# Reshaping a minibinder for a RelE/ParE family toxin

Our target is a type II toxin-antitoxin system RelE/ParE family toxin from a Marinimicrobia bacterium.

Here is the target's sequence: MSRKKGDREKQIEDSKMRWLTRYTDWAVKRLRFDEFDEASANEFLLKVKAEILKRFPGREKEYFLIYHRRFARILLKRGIIIELYDSNAIN

And here is the starting binder: GFSDEELKRAREELFNRVVDIVFDLLREVRRRKREAGGLSEEENERLVAEFSAELRRQIEELIAEARAEGVELDEETEEDIERAKSTARRVAAR

Predicted starting complex, target first:
């Protein structure tokens, strides 16, 4: 049975999920409190996206649905709209 | 009804839905501009007017649904929504 191998993979995934929570909480604070215009906000979010997808490759759809909406909401409250399309994504 | 925390959460969820509407409509505006290969100034003004009317209609429907469920908006949420609409119209006109 592969239960012990599955347990280690779950522990690694859990550790990555804890990192993701802390990292996105940090990003939310930056988006709420740092000075931004559209260009700097887009640049910041590209970096956040890259860091997340580096650790969770192939999960671009989940990133968009979960984190992009959250970040976009924060910025829209501040009167900033980021670009709707990821210029690096081909769909 | 609602506790203060439940109202706060309901208002946040309402604003999340406003954000979804804004981005869905802006995505459609961009698609139409791309497929047309660009718009004249008059065509762009008409598209922005259509966008603005549809944005208003969908947001008013959301607010009416929330009020029917007992979710009253506070001044902060109303200001956030109006700022989002104003920002969205500016972006649509680009």
């Amino acid at each position: 049975m592969s239960r012990k191998k599955g347990d280690r993979e779950k522990q690694i995934e859990d550790s990555k999920m804890r990192w993701l929570t802390r990292y996105t909480d940090w990003a939310v604070k930056r988006l709420r409190f740092d000075e931004f215009d559209e260009a700097s906000a887009n640049e910041f979010l590209l970096k956040v996206k890259a860091e997340i997808l580096k650790r969770f490759p192939g999960r671009e759809k989940e990133y968009f649905l979960i984190y992009h909406r959250r970040f976009a909401r924060i910025l829209l409250k501040r009167g900033i709209i980021i670009e709707l399309y990821d210029s690096n994504a081909i769909n | 009804g609602f506790s203060d925390e439940e109202l706060k959460r309901a208002r946040e969820e309402l604003f999340n839905r406003v954000v979804d509407i804004v981005f869905d409509l802006l995505r459609e505006v961009r698609r139409r501009k791309r497929e047309a290969g660009g718009l004249s100034e008059e065509e762009n003004e008409r598209l922005v007017a259509e966008f603005s009317a549809e944005l208003r209609r969908q947001i008013e429907e959301l607010i009416a649904e929330a009020r029917a469920e007992g979710v009253e908006l506070d001044e902060e949420t109303e200001e956030d929504i109006e700022r989002a609409k104003s920002t969205a119209r500016r972006v649509a006109a680009r």

Every structure and binding effect we discuss is a computational prediction, with nothing measured.

## Trial 1

We begin in the binder's third helix, with Glu82Ala and Thr87Ala. Glu82 has no steady partner, while Thr87 rests against the target's Leu76, Gly79 and Ile81.

With these mutations, predicted binding improves, so this becomes our baseline, the design we build on. Ala87 keeps the target's Gly79 and Ile81. The binder's Arg90 gains a salt bridge to target Glu38, and its Arg83 leaves target Gly79. A smaller residue at 87 may let the helix settle better, but we cannot credit either mutation alone.

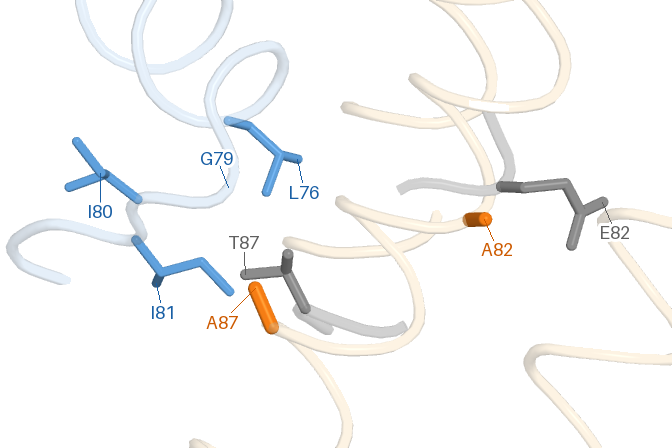
Thr87Ala and Glu82Ala, with old side chains in gray, new ones in orange, and target Leu76, Gly79 and Ile81 in blue. These views use one predicted model apiece and draw its polar contacts as dashes; only those that persist from model to model count as bonds in the text.

## Trial 2

Next is Asn16Leu, in the first helix, where the asparagine only grazes the target's Arg73. The mutation is predicted to make the design bind far worse. Leucine does lie against that arginine, so added contact is no guarantee of improvement. Perhaps this charged neighbor prefers a polar partner.

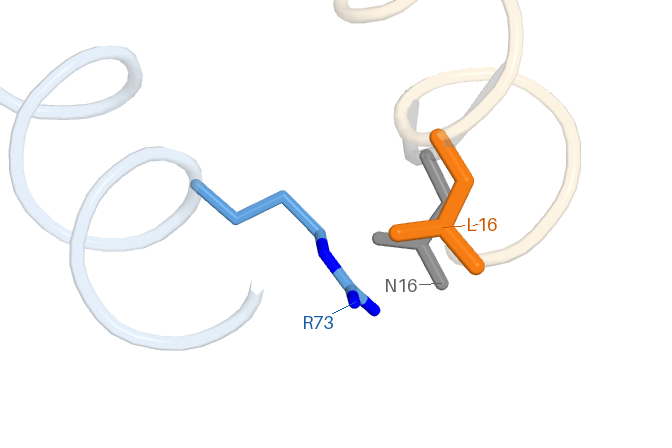
Asn16Leu beside target Arg73.

## Trial 3

Now consider Val19Trp, which replaces a valine touching the target's Arg73 and Leu76. Predicted affinity for this variant drops sharply. No reliable bound arrangement emerges, so we can only suspect that tryptophan's double ring is too bulky here.

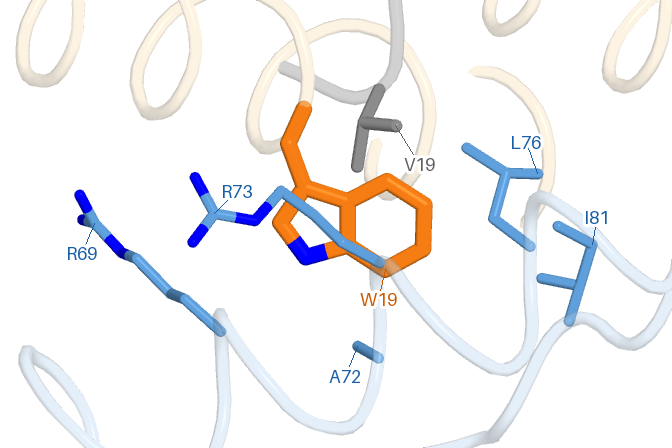
Val19Trp with target Arg69, Ala72, Arg73 and Leu76.

## Trial 4

Let's pair Leu26Ala with Arg30Leu. Leu26 sits against the target's Ile81 and Leu84, while Arg30 forms a salt bridge with target Glu83 and a hydrogen bond to the Leu84 backbone.

The pair makes modelled binding much weaker, and the binder's placement becomes uncertain. Giving up hydrophobic and polar contacts together may be too costly.

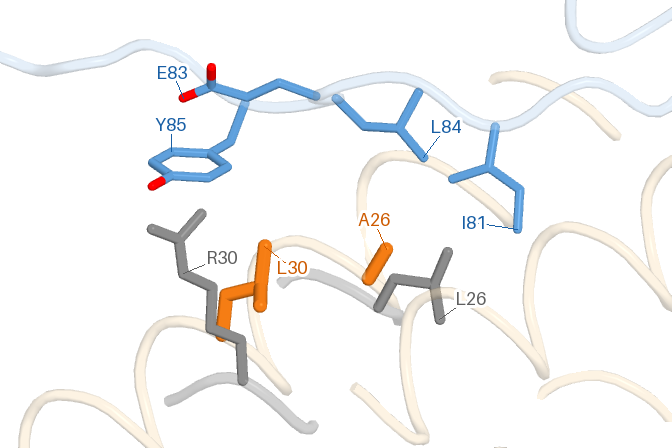
Leu26Ala and Arg30Leu with target Ile81, Glu83 and Leu84.

## Trial 5

What about Leu26Ala alone, shortening that same side chain beside target Ile81 and Leu84? With this mutation, predicted binding weakens greatly, even with the binder's Arg30 intact. Alanine makes no steady contact, and it may be too small to fill this space along the helix.

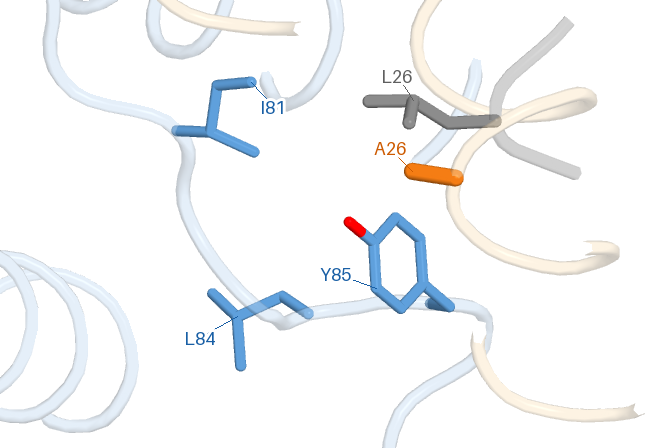
Leu26Ala near target Ile81, Leu84 and Tyr85.

## Trial 6

Here we have Arg30Val and Arg83Trp. Arg30 engages the target's Glu83 and Leu84, and Arg83 hydrogen bonds to the backbone of target Lys77.

The design is predicted to bind far worse, with no trustworthy structure to inspect. Losing the arginines' long polar reach is a plausible cause, though we cannot divide the blame.

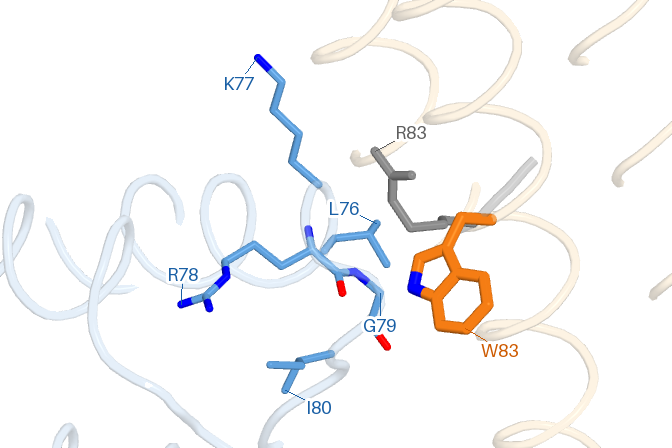
Arg83Trp, laid onto the baseline's pose, near target Lys77, Arg78 and Gly79.

## Trial 7

Glu45Arg reverses a charge in the second helix, at a position with no stable target contact. Predicted affinity stays about the same. The arginine finds no partner either, which probably explains the indifference, and we keep the baseline.

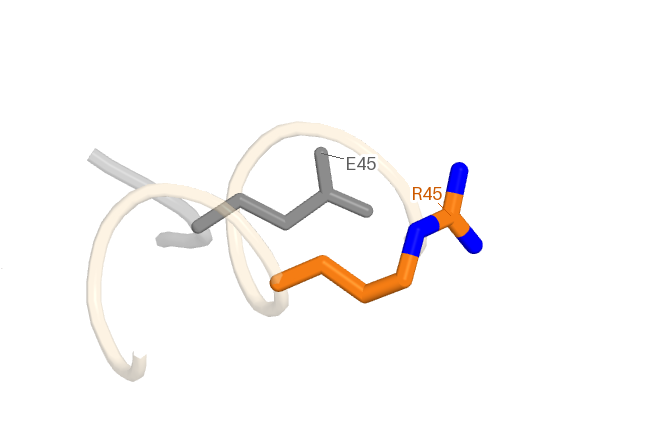
Glu45Arg, with no target residue close enough to draw.

## Trial 8

Now take Val19Phe with Lys85Met. Val19 touches the target's Arg73 and Leu76, while Lys85 has no lasting contact.

These mutations make computed binding stronger, and both enter the baseline. Phe19 spreads across the target's Arg69, Ala72, Arg73 and Leu76. The binder's Asn16 settles against target Arg73, while its Phe23 lets go of target Ala72. A flat ring probably suits this patch, since arginines offer hydrocarbon stems as well as charged tips. Met85 stays off the target, making Phe19 the likelier contributor, although it isn't tested alone.

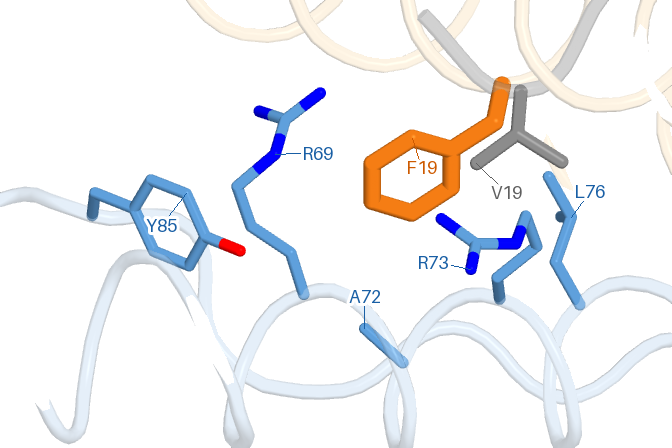
Val19Phe among target Arg69, Ala72, Arg73 and Leu76.

## Trial 9

Phe19Tyr adds a hydroxyl to the ring covering target Arg69, Ala72, Arg73 and Leu76. With this mutation, predicted binding holds roughly steady. Tyrosine keeps those partners except Arg69, and the binder's Phe15 loses target Arg73. Either ring seems to fit, and phenylalanine stays.

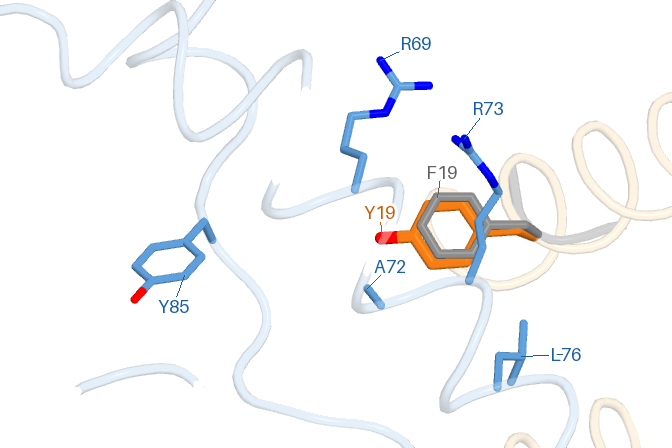
Phe19Tyr with target Arg69, Ala72, Arg73 and Leu76.

## Trial 10

One helical turn away, Phe15Ile replaces a ring lying across the target's Arg73, Leu76 and Lys77. The prediction is that it makes the design bind much worse. The complex is too uncertain to read, but a shorter, branched side chain may be unable to cover the same surface.

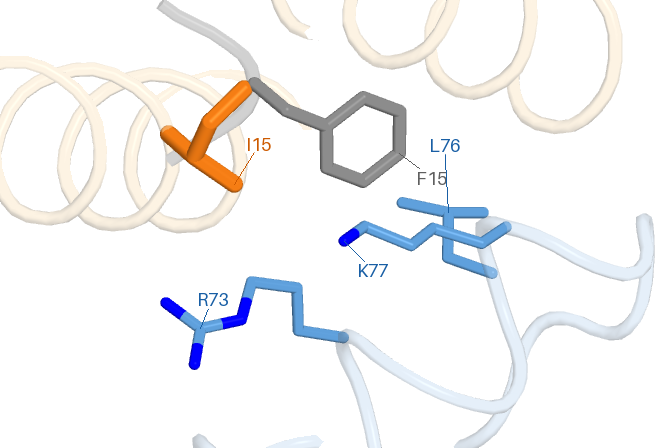
Phe15Ile beside target Arg73, Leu76 and Lys77.

## Trial 11

We turn to Arg83Leu and Val91Ile. Arg83 hydrogen bonds to the target's Lys77 backbone, and Val91 touches target Ile81.

Predicted affinity for this variant falls steeply, and the binder has no dependable placement. Leucine's side chain cannot supply that hydrogen bond, and isoleucine might crowd its neighbor. Either could be responsible.

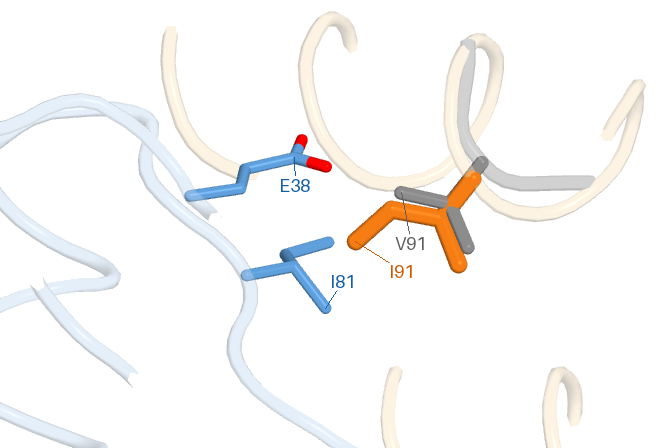
Val91Ile, overlaid on the baseline's pose, with target Glu38 and Ile81.

## Trial 12

Phe23Tyr puts a hydroxyl on the ring that rests against the target's Ile81 and Leu84. It makes predicted binding stronger, and we carry it forward.

Tyr23 keeps both contacts and adds a hydrogen bond to the backbone of target Ile82. That residue lies in a loop, where backbone groups are often free to take a partner. This is a single mutation, so the new bond is a good candidate for the gain.

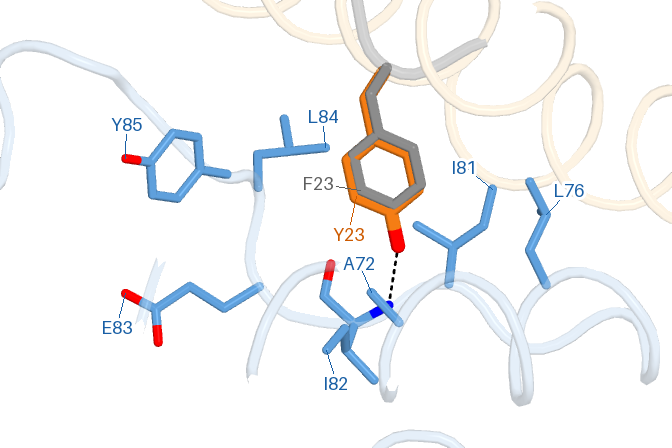
Phe23Tyr alongside target Ile81, Ile82 and Leu84.

## Trial 13

Next come Asp20Leu and Leu26Ile. Asp20 forms a salt bridge with target Arg69, and Leu26 now touches target Ile81.

With both mutations, computed binding is about unchanged, and the baseline stands. Neither new residue holds a steady contact, so the salt bridge looks dispensable. Notice that alanine at 26 also loses contact, yet fares far worse. Contacts don't explain that difference, though isoleucine's leucine-like bulk might.

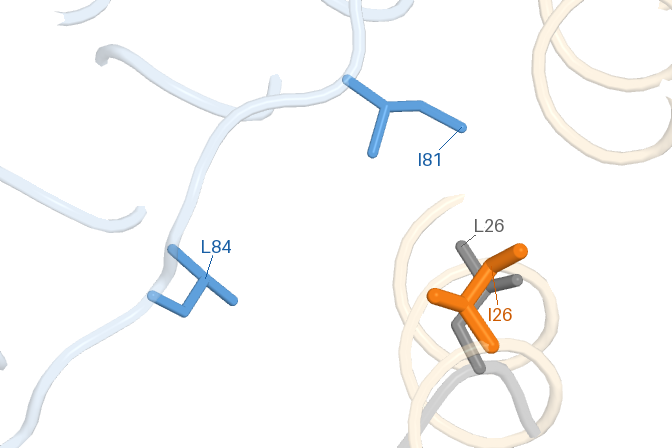
Leu26Ile near target Ile81 and Leu84.

## Trial 14

Ala84Met lengthens a small side chain facing the target's Leu76. The resulting design is expected to bind worse.

Methionine reaches both Leu76 and Lys77 on the target, and the binder's Tyr23 and Arg83 gain contacts too. However, its Phe15 loses target Leu76, its Asn16 loses a hydrogen bond to target Arg73, and its Arg27 approaches the like charge of target Arg69. The extra bulk seems to disturb the surrounding fit.

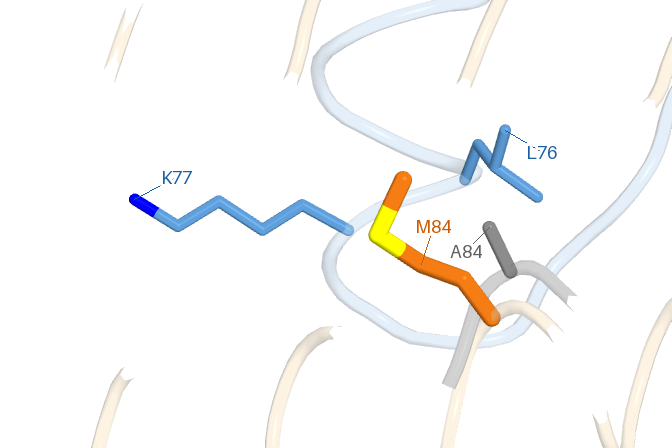
Ala84Met beside target Leu76 and Lys77.

## Trial 15

Now we try Leu26Glu and Ala84Asp, at positions touching the target's Ile81 and Leu76, respectively. Predicted affinity goes far down, and no convincing complex forms in the model. The likely trouble is the cost of taking carboxylates out of water and placing them against hydrophobic side chains.

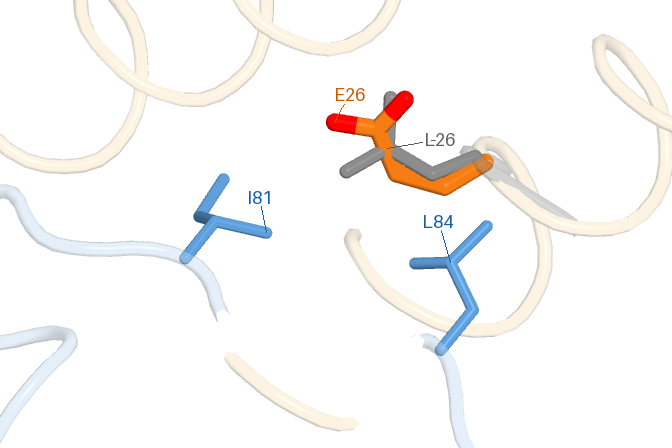
Leu26Glu, placed on the baseline's pose, with target Ile81 and Leu84.

## Trial 16

Consider Phe19Asp with Tyr23Ser. Phe19 covers the target's Arg69, Ala72, Arg73 and Leu76, while Tyr23 engages target Ile81, Ile82 and Leu84.

The pair makes modelled binding weaker, and the binder shifts. Asp19 still touches target Leu76, forms a salt bridge with target Arg73 and hydrogen bonds to target Tyr85, which Ser23 also touches. Meanwhile, the binder's Val22 and Leu26 lose target Leu76 and Ile81. The new polar contacts apparently cannot repay the loss of the rings.

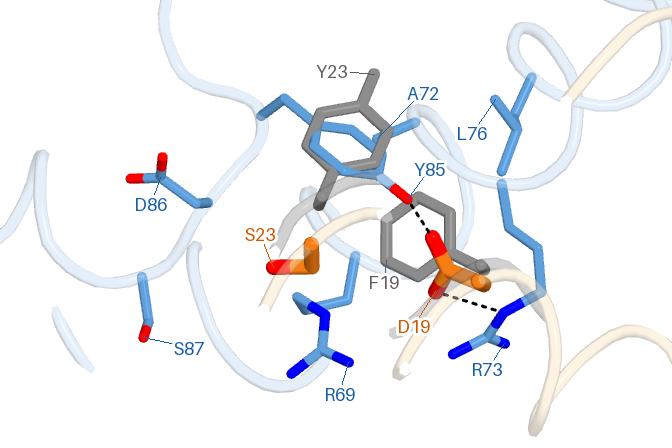
Phe19Asp and Tyr23Ser with target Arg73, Leu76 and Tyr85.

## Trial 17

Arg27Glu and Asp80Arg each reverse a charge. Arg27 hydrogen bonds to the backbone of target Tyr85, and Asp80 lies against target Lys77.

With these reversals, predicted binding holds about level, and we keep neither. Glu27 rests on that tyrosine, and Arg80 stays against the lysine despite their like charges. Perhaps water softens the effect of charge at these positions.

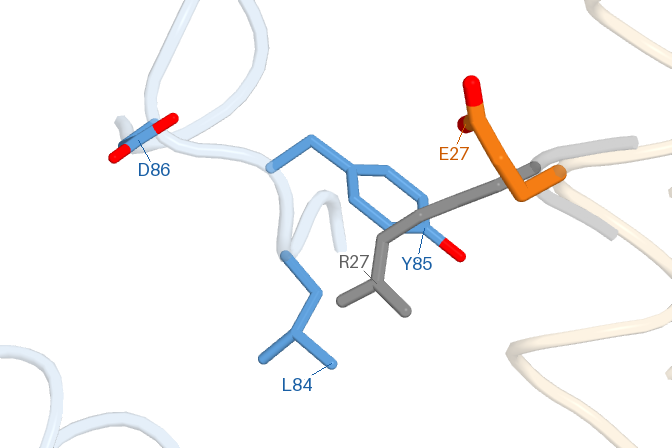
Arg27Glu near target Leu84, Tyr85 and Asp86.

## Trial 18

Here are Arg30Phe and Arg83Asp. In this baseline, Arg30 leans on target Leu84, and Arg83 bonds to the backbone of target Lys77.

Together they are predicted to make the design bind worse. Phe30 finds no steady partner, and Asp83 only brushes the target's Lys77 and Gly79. Aspartate's side chain cannot donate arginine's hydrogen bond, which may account for part of the loss.

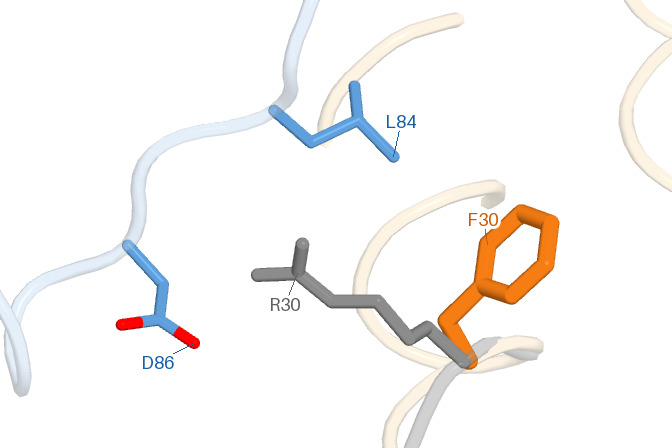
Arg30Phe with target Leu84 and Asp86.

## Trial 19

Leu26Phe puts a ring where leucine touches the target's Ile81. Predicted affinity for this variant goes down. Although larger, phenylalanine hardly meets that isoleucine, suggesting that shape matters here as well as hydrophobicity.

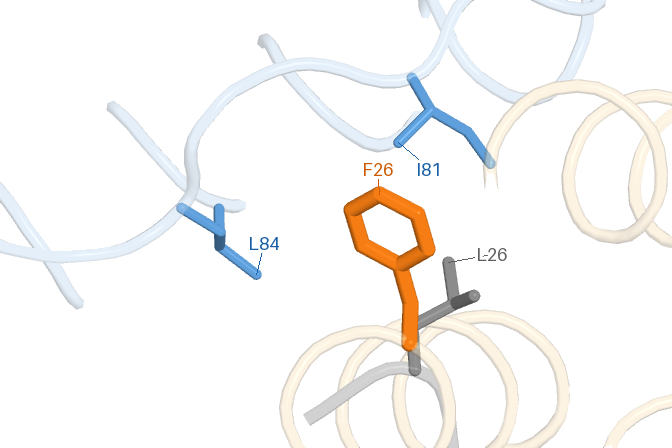
Leu26Phe near target Ile81 and Leu84.

## What this target wants

Our best design is the one from trial 12, carrying Val19Phe, Phe23Tyr, Glu82Ala, Lys85Met and Thr87Ala. It is predicted to bind far better than the start, with a confidently modelled interface.

Here is its sequence: GFSDEELKRAREELFNRVFDIVYDLLREVRRRKREAGGLSEEENERLVAEFSAELRRQIEELIAEARAEGVELDEETEEDIARAMSAARRVAAR

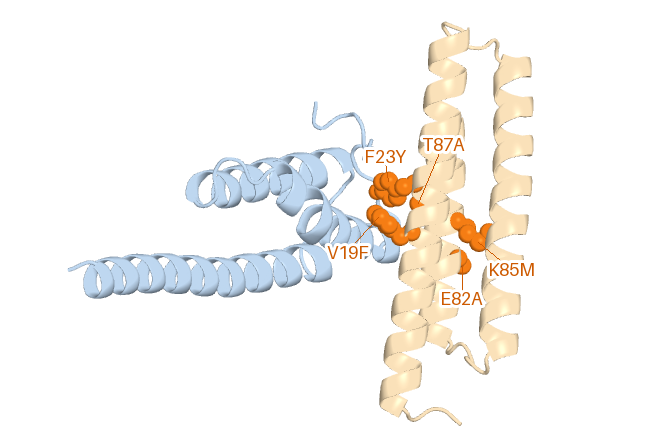
The final complex, with the target in pale blue, the binder in pale orange and the mutated side chains as orange spheres.

The predictions favor a binder whose first and third helices cover the target's hydrophobic Leu76, Ile81 and Leu84. On the first helix, that means phenylalanine at 15, phenylalanine or tyrosine at 19, and tyrosine at 23, where the hydroxyl reaches the target's loop backbone. Position 26 does best with something leucine-sized, and position 16 prefers asparagine to leucine.

On the third helix, the predictions favor alanine at 84 and possibly at 87. The binder's Arg30 and Arg83 also look worth keeping, although both are only ever changed alongside other mutations. Charge appears more negotiable at binder positions 20, 27, 45 and 80.

So what should we avoid? The predictions disfavor isoleucine at 15, tryptophan at 19, alanine or phenylalanine at 26, and methionine at 84. They also disfavor placing acids at 26 and 84 together, or trading the rings at 19 and 23 for small polar residues. What they reward is a well-fitted hydrophobic surface, with hydrogen bonds where the target's backbone is available.